Interviewer: Which surface of the target does the binder cover?

Designer: The target is the sulfur carrier subunit of molybdopterin synthase from a Hyphomonadaceae bacterium. The binder, a helical miniprotein of 88 residues, lies across several strands, the neighbouring loops and the C-terminal tail. Nothing here has been made or tested; structures and outcomes alike are computed.

Interviewer: The target sequence is: MAQFNVEIELYGAFRDFQQSGNIMLRLPIGANLAAIKAEFIAALKSHDPEFDSEALVEVSAFADDCTILGANYSLAGDAKLAILPPVNGG

The starting binder, our first parent sequence, is: SNRRLKDVNEDEILVLTLFAYMSESFLDAIEKGDEKRIEKYARIHRKLLAKVLAFGDVVLDDFLDENPKFKEIHKRVMAYVREHGGLQ

Here is the predicted structure of the unmutated complex.
Amino acid sequence: MAQFNVEIELYGAFRDFQQSGNIMLRLPIGANLAAIKAEFIAALKSHDPEFDSEALVEVSAFADDCTILGANYSLAGDAKLAILPPVNGG
Amino acid sequence: SNRRLKDVNEDEILVLTLFAYMSESFLDAIEKGDEKRIEKYARIHRKLLAKVLAFGDVVLDDFLDENPKFKEIHKRVMAYVREHGGLQ
């Protein structure tokens, strides 16, 4: 099964979980948003055993350039994505 | 239309969020003189700006008023855009 590199650019509060770099994930062809979220959480826990912000990941969006990823997303190659926590408006 | 920020749906809030964060990356590219990143984020910014302006006449203004950091980023990005005409 083909495996792809998925680079996650960190925005907002997620920048606190990495000093200067993006999170690199390995995910198989066809991975959906739920799989990406789960692998992202696992990677953060690997970097920081005290990571406790799973709820923030669950309310955050993932995007590819101009497109918010939805339930129909299916990984088809190497990707560079952004994780976007809610803006602290309101 | 009389739409305000409180009237936009959840998907529209996500697009505003994306616009804000991509504007932040665009400004960073501008400040560093990183021409390849400037080209990338100018294309993204143009597309997202058109989308968020379509949400309503004052929706983006409402969003920026609630988010002063992004209001300043937006101001600086738009100064660049107007000066360079590169978003046409």

In the binder's first helix, Leu14 rests against the target's Ala61 and Ile68. Is the L14I variant predicted to be a weaker or stronger partner?

Designer: Much weaker, it appears. Isoleucine reaches the same two residues, so the contacts don't explain the drop. Its branch next to the backbone may suit this helical position less well.

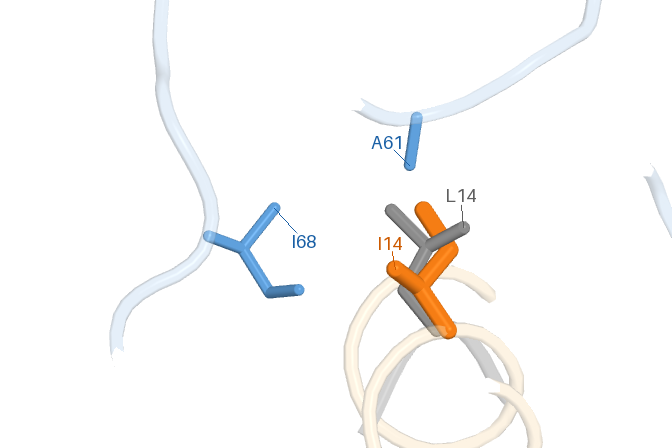
L14I beside the target's Ala61 and Ile68, with the old side chain gray, the new one orange and target residues blue. The close-ups each come from a single predicted structure, whose polar contacts are dashed; the discussion ignores those that don't recur across predictions.

Interviewer: Binder Asn67, in a loop, touches the target's Val87 and hydrogen-bonds to the backbone of Gly89. Is N67Y a gain-of-affinity edit?

Designer: No, predicted affinity is about the same, so the parent sequence stays. Tyrosine lies against the target's Val87 and Asn88, but the hydrogen bond goes, as does binder Phe63's contact with Val87. Gains and losses may cancel.

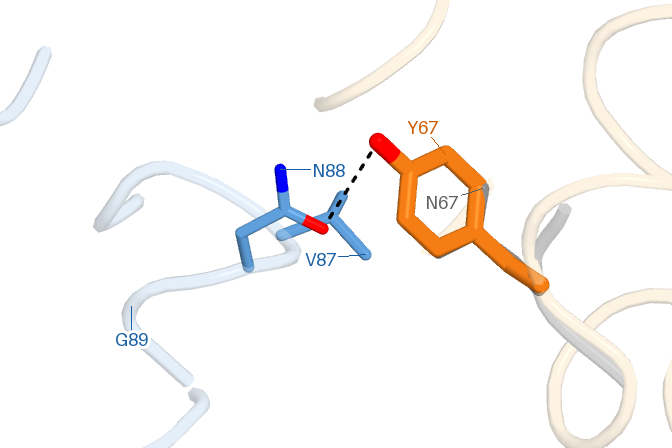
N67Y with the target's Val87, Asn88 and Gly89.

Interviewer: That Phe63 sits in the binder's third helix, against target Val87. What is the expected effect of F63L?

Designer: It is expected to diminish binding greatly. The variant has no reliable modelled placement on the target, so I can't describe new contacts. The ring may support both the target's tail and the binder's own core.

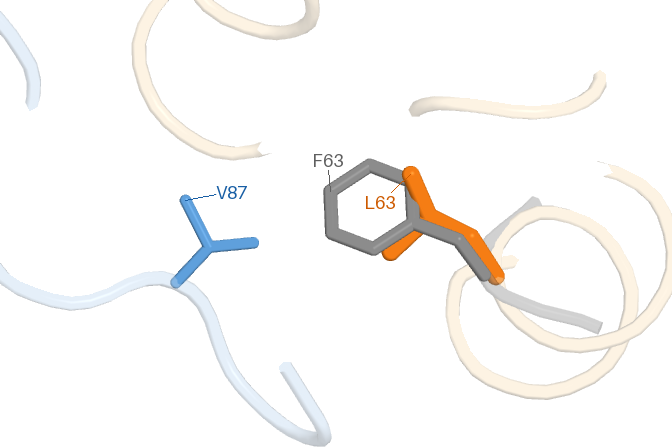
F63L with the target's Val87.

Interviewer: Lys40, in the binder's second helix, lies near a like charge, the target's Lys80. Predict the consequence of K40M.

Designer: Probably weaker engagement. Methionine removes the repulsion but finds no lasting contact, and binder Asn67 loses its bond to target Gly89. Perhaps this position prefers a polar side chain, though the cause is unclear.

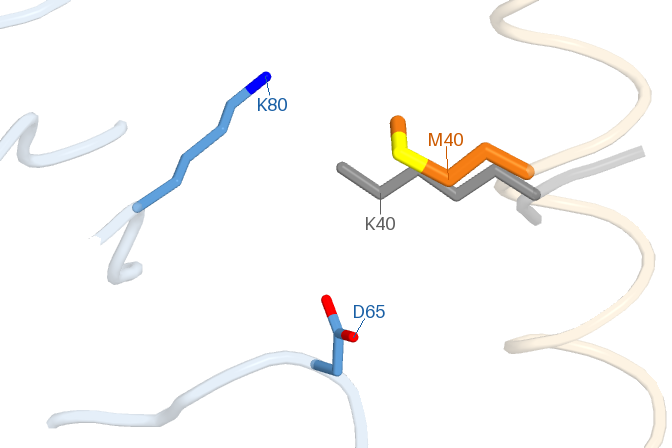
K40M with the target's Asp65 and Lys80.

Interviewer: F63Y/E66F changes the binder's ring on target Val87 along with its Glu66, which grazes target Gly89 and Gly90. Does that represent an improvement?

Designer: No, a large predicted regression. Tyr63 only brushes Val87, Phe66 makes no stable contact, and binder Asn67 lets go of both Val87 and Gly89. The hold on the tail seems to loosen, but this variant cannot apportion the blame.

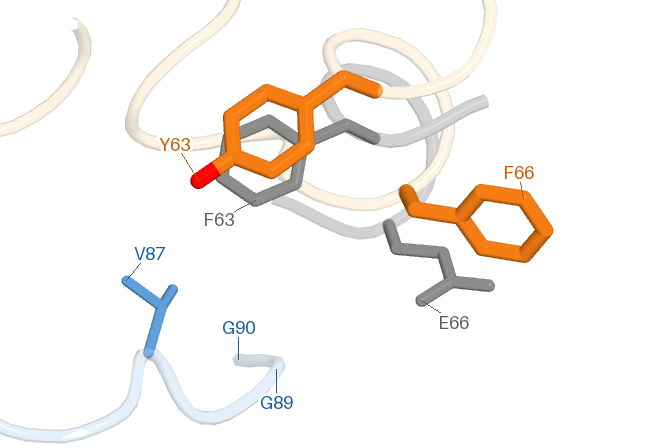
F63Y/E66F with the target's Val87, Gly89 and Gly90.

Interviewer: Binder Lys47, in the second helix, leans on the target's Cys66, while binder Glu66 skims the tail's final glycines. Does K47E/E66M leave binding unchanged?

Designer: No, predicted binding goes up, and this becomes the parent sequence. Glu47 still touches Cys66, Met66 has no persistent target contact, and binder Leu14 loses target Ala61. That doesn't explain the gain. Altered charge or helix stability might, but neither edit can be credited alone.

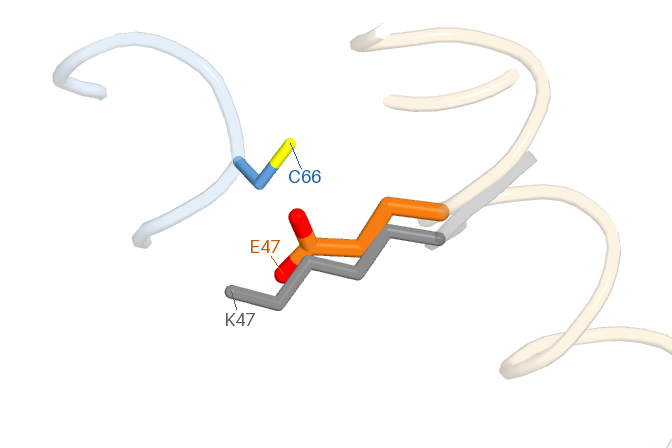
K47E with the target's Cys66.

Interviewer: Tyr21, in the binder's first helix, contacts the target's Tyr11, Gly12, Leu84, Pro85 and Val87, and hydrogen-bonds to the Pro85 backbone. Does Y21V make a weaker or stronger partner?

Designer: Far weaker, by prediction. Valine keeps only Tyr11 and Leu84, and binder Phe63 and Phe70 both come away from Val87. Tyrosine's long ring and hydroxyl probably position the tail for those other residues, which a short valine cannot do.

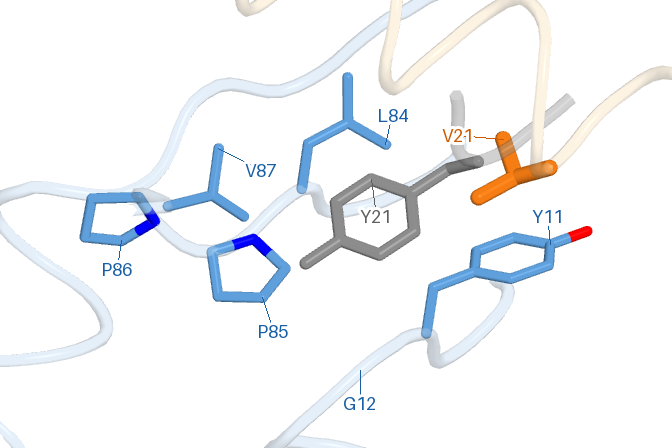
Y21V with the target's Tyr11, Gly12, Leu84, Pro85, Pro86 and Val87.

Interviewer: Binder Asn67 and Phe70, the latter in the fourth helix, both meet target Val87. Does N67Q/F70W gain affinity?

Designer: No, computed affinity hardly moves, and neither edit is kept. Gln67 hydrogen-bonds to the target's Asn88 backbone, Trp70 maintains the Val87 contact, and binder Tyr21 loses target Gly12. This edge seems to have room for alternatives.

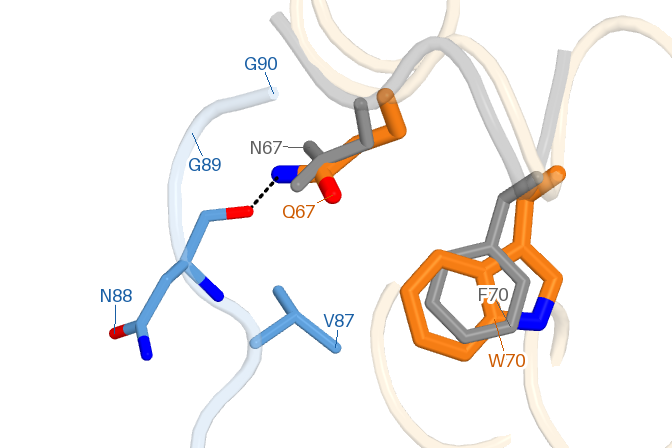
N67Q/F70W with the target's Val87, Asn88, Gly89 and Gly90.

Interviewer: Leu48, in the binder's second helix, sits against target Cys66. What should we expect from L48Y?

Designer: Sharply diminished binding is expected. No dependable arrangement of the complex emerges. A bulky ring with a polar tip may simply not fit where leucine does.

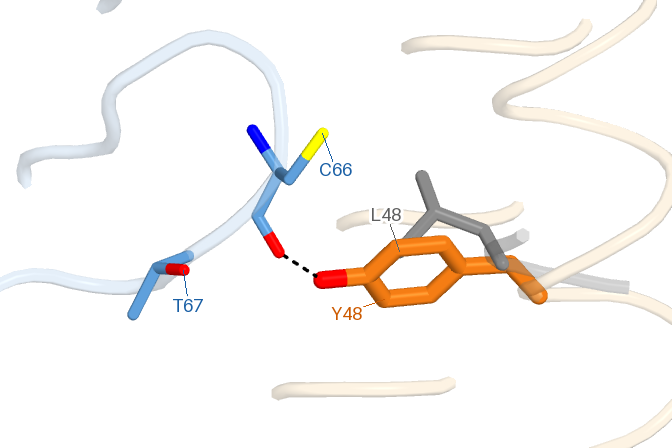
L48Y with the target's Cys66 and Thr67.

Interviewer: L48I/P68I alters that same leucine on target Cys66, plus binder Pro68, a fourth-helix residue with no regular target contact. What do you predict for engagement?

Designer: It is probably weaker. Ile48 still touches Cys66 and the binder's Ile68 stays clear of the target, but binder Leu18 loses target Ala63. Different branching at 48 could disturb the nearby packing, although the proline edit may also contribute.

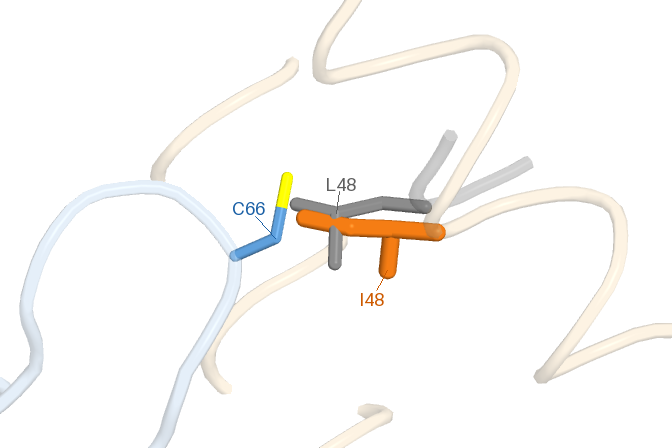
L48I with the target's Cys66.

Interviewer: Leu18, in the binder's first helix, contacts the target's Ala63, Cys66, Ile68 and Leu84, sharing Cys66 with binder Leu48. Is L18V/L48A an improvement?

Designer: No, the prediction is a severe regression. Val18 retains only Cys66 and Ile68, and Ala48 loses its hold. The tail seems to shift: binder Ile13 picks up target Gly90 and binder Met66 picks up Asn88, while binder Thr17 loses Val87 and Tyr21 loses Gly12. Shortening both leucines likely leaves the hydrophobic centre underfilled, though their shares can't be separated.

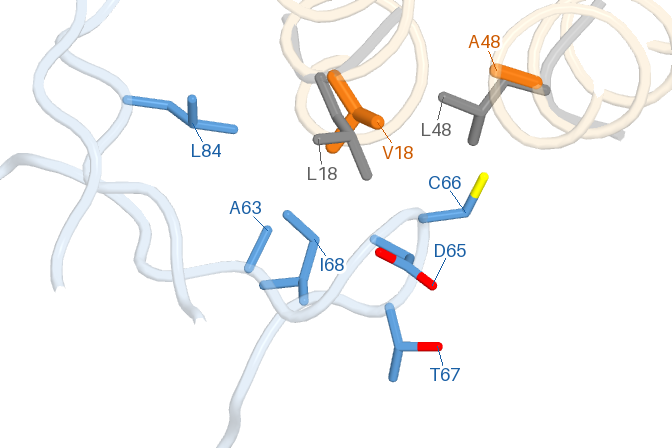
L18V/L48A with the target's Ala63, Asp65, Cys66, Thr67, Ile68 and Leu84.

Interviewer: Return to binder Phe63, beside target Val87. Does F63Y by itself leave binding unchanged?

Designer: No, modelled binding goes down. Tyrosine again makes only glancing contact with Val87, so its hydroxyl may be unwelcome in this nonpolar spot. Together with F63L, this suggests a preference for a plain aromatic ring. The earlier F63Y/E66F variant falls further, but it has a different parent sequence, so the comparison is loose.

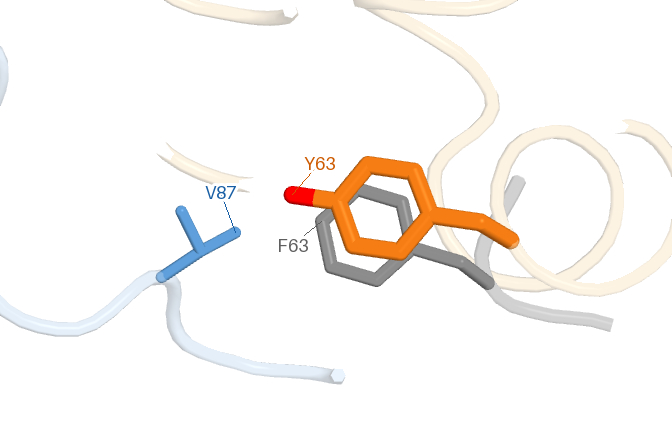
F63Y with the target's Val87.

Interviewer: Lys51, in the binder's second helix, is just within reach of target Cys66. Is K51F a weaker or stronger partner?

Designer: The prediction says much weaker. The binder has no trustworthy position on the target, so any reason is tentative. A flexible, polar lysine may fit beside this loop where a rigid ring cannot.

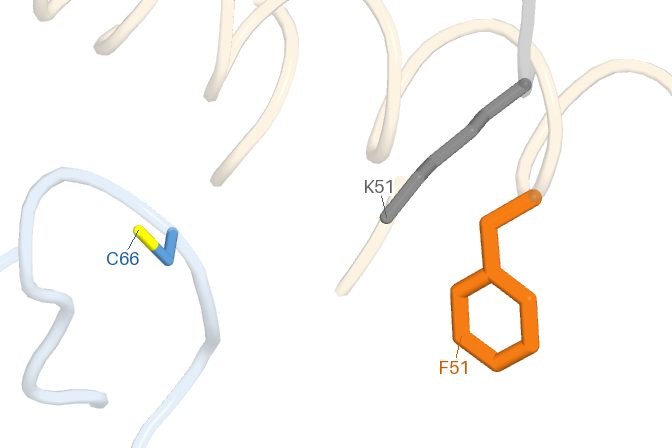
K51F with the target's Cys66.

Interviewer: Binder Pro68 has no settled contact with the target. Is P68Y a gain-of-affinity edit?

Designer: No, predicted affinity is essentially unchanged, and the proline stays. Tyrosine finds no lasting partner either. That tolerance hints that L48I drives the loss in L48I/P68I, though tyrosine is an imperfect stand-in for isoleucine.

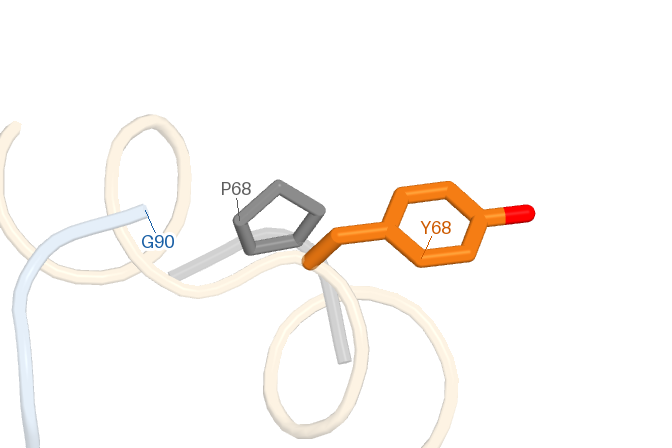
P68Y with the target's Gly90.

Interviewer: Met22, in the binder's first helix, lies against target Tyr11. What is the expected effect of M22R?

Designer: It is expected to enhance binding, and it joins K47E/E66M in the parent sequence. Arginine forms a salt bridge with the target's Glu9 and hydrogen-bonds to Tyr11 and the backbones of Asp64 and Asp65. Binder Ser25 gains a bond to Glu9, Leu14 regains target Ala61, and Leu18 adds target Thr67. Binder Lys40 is also no longer close to target Lys80. A long, positive side chain with several hydrogen-bond donors plausibly suits this acidic patch better than methionine.

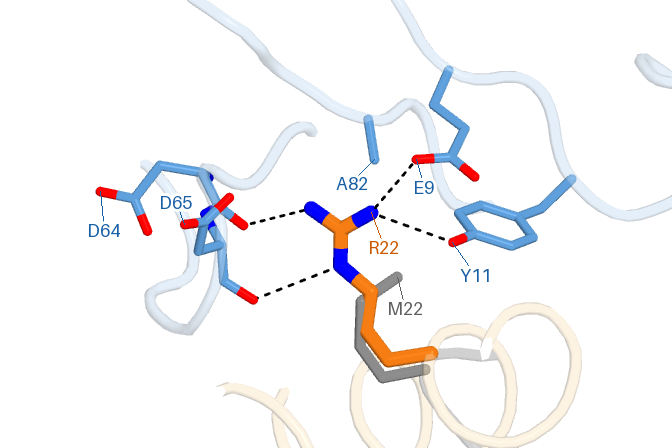
M22R with the target's Glu9, Tyr11, Asp64, Asp65 and Ala82.

Interviewer: In this parent sequence, binder Asn67 hydrogen-bonds to the target's Gly89 backbone. Predict the consequence of N67H.

Designer: Probably no real change in engagement, so asparagine remains. Histidine touches target Val87 and bonds to the Asn88 backbone instead. As with the other edits here, one hold on the tail seems to replace another.

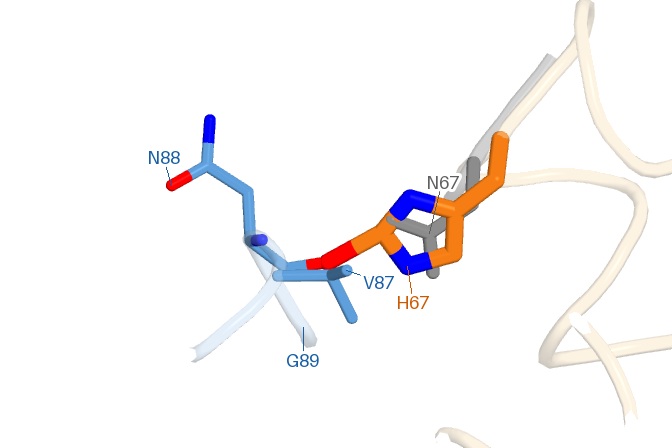
N67H with the target's Val87, Asn88 and Gly89.

Interviewer: Which design comes out best overall?

Designer: The one carrying M22R/K47E/E66M. It is predicted to bind far better than the start, with a confidently modelled interface. Its sequence is: SNRRLKDVNEDEILVLTLFAYRSESFLDAIEKGDEKRIEKYARIHRELLAKVLAFGDVVLDDFLDMNPKFKEIHKRVMAYVREHGGLQ

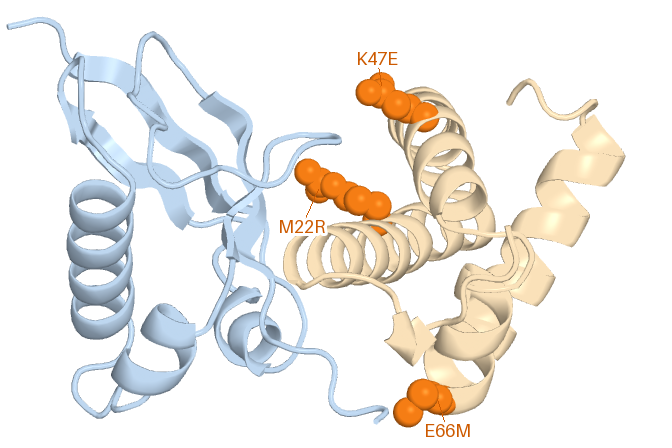
The final complex, with the target pale blue, the binder pale orange and side chains that differ from the start as orange spheres.

Interviewer: What does this target want from a binder?

Designer: The predictions favor a closely fitted hydrophobic centre, with binder leucines at 14, 18 and 48 covering the patch formed by the target's Ala61, Ala63, Cys66, Ile68 and Leu84. For the tail, they favor Tyr21 bonding to the target's Pro85 backbone, with Thr17 and Phe70 against Val87. Phenylalanine is preferred at 63, even though it makes no steady target contact in the final model.

Along the polar side, they favor arginine at 22, facing the target's Glu9 and the backbone of its acidic loop. In the final model, binder Ser25 and Tyr41 also bond to Glu9, Arg43 pairs with target Asp65, and Lys51 bonds to the target's Cys66 backbone. Glu47 and Met66 are supported only as a pair, and binder positions 67 and 68 look tolerant.

The predictions argue against shortening or rebranching the central leucines, shrinking Tyr21, replacing Phe63 with leucine or tyrosine, and putting rings at 48 or 51. They also disfavor methionine at 40, even though it removes a like charge.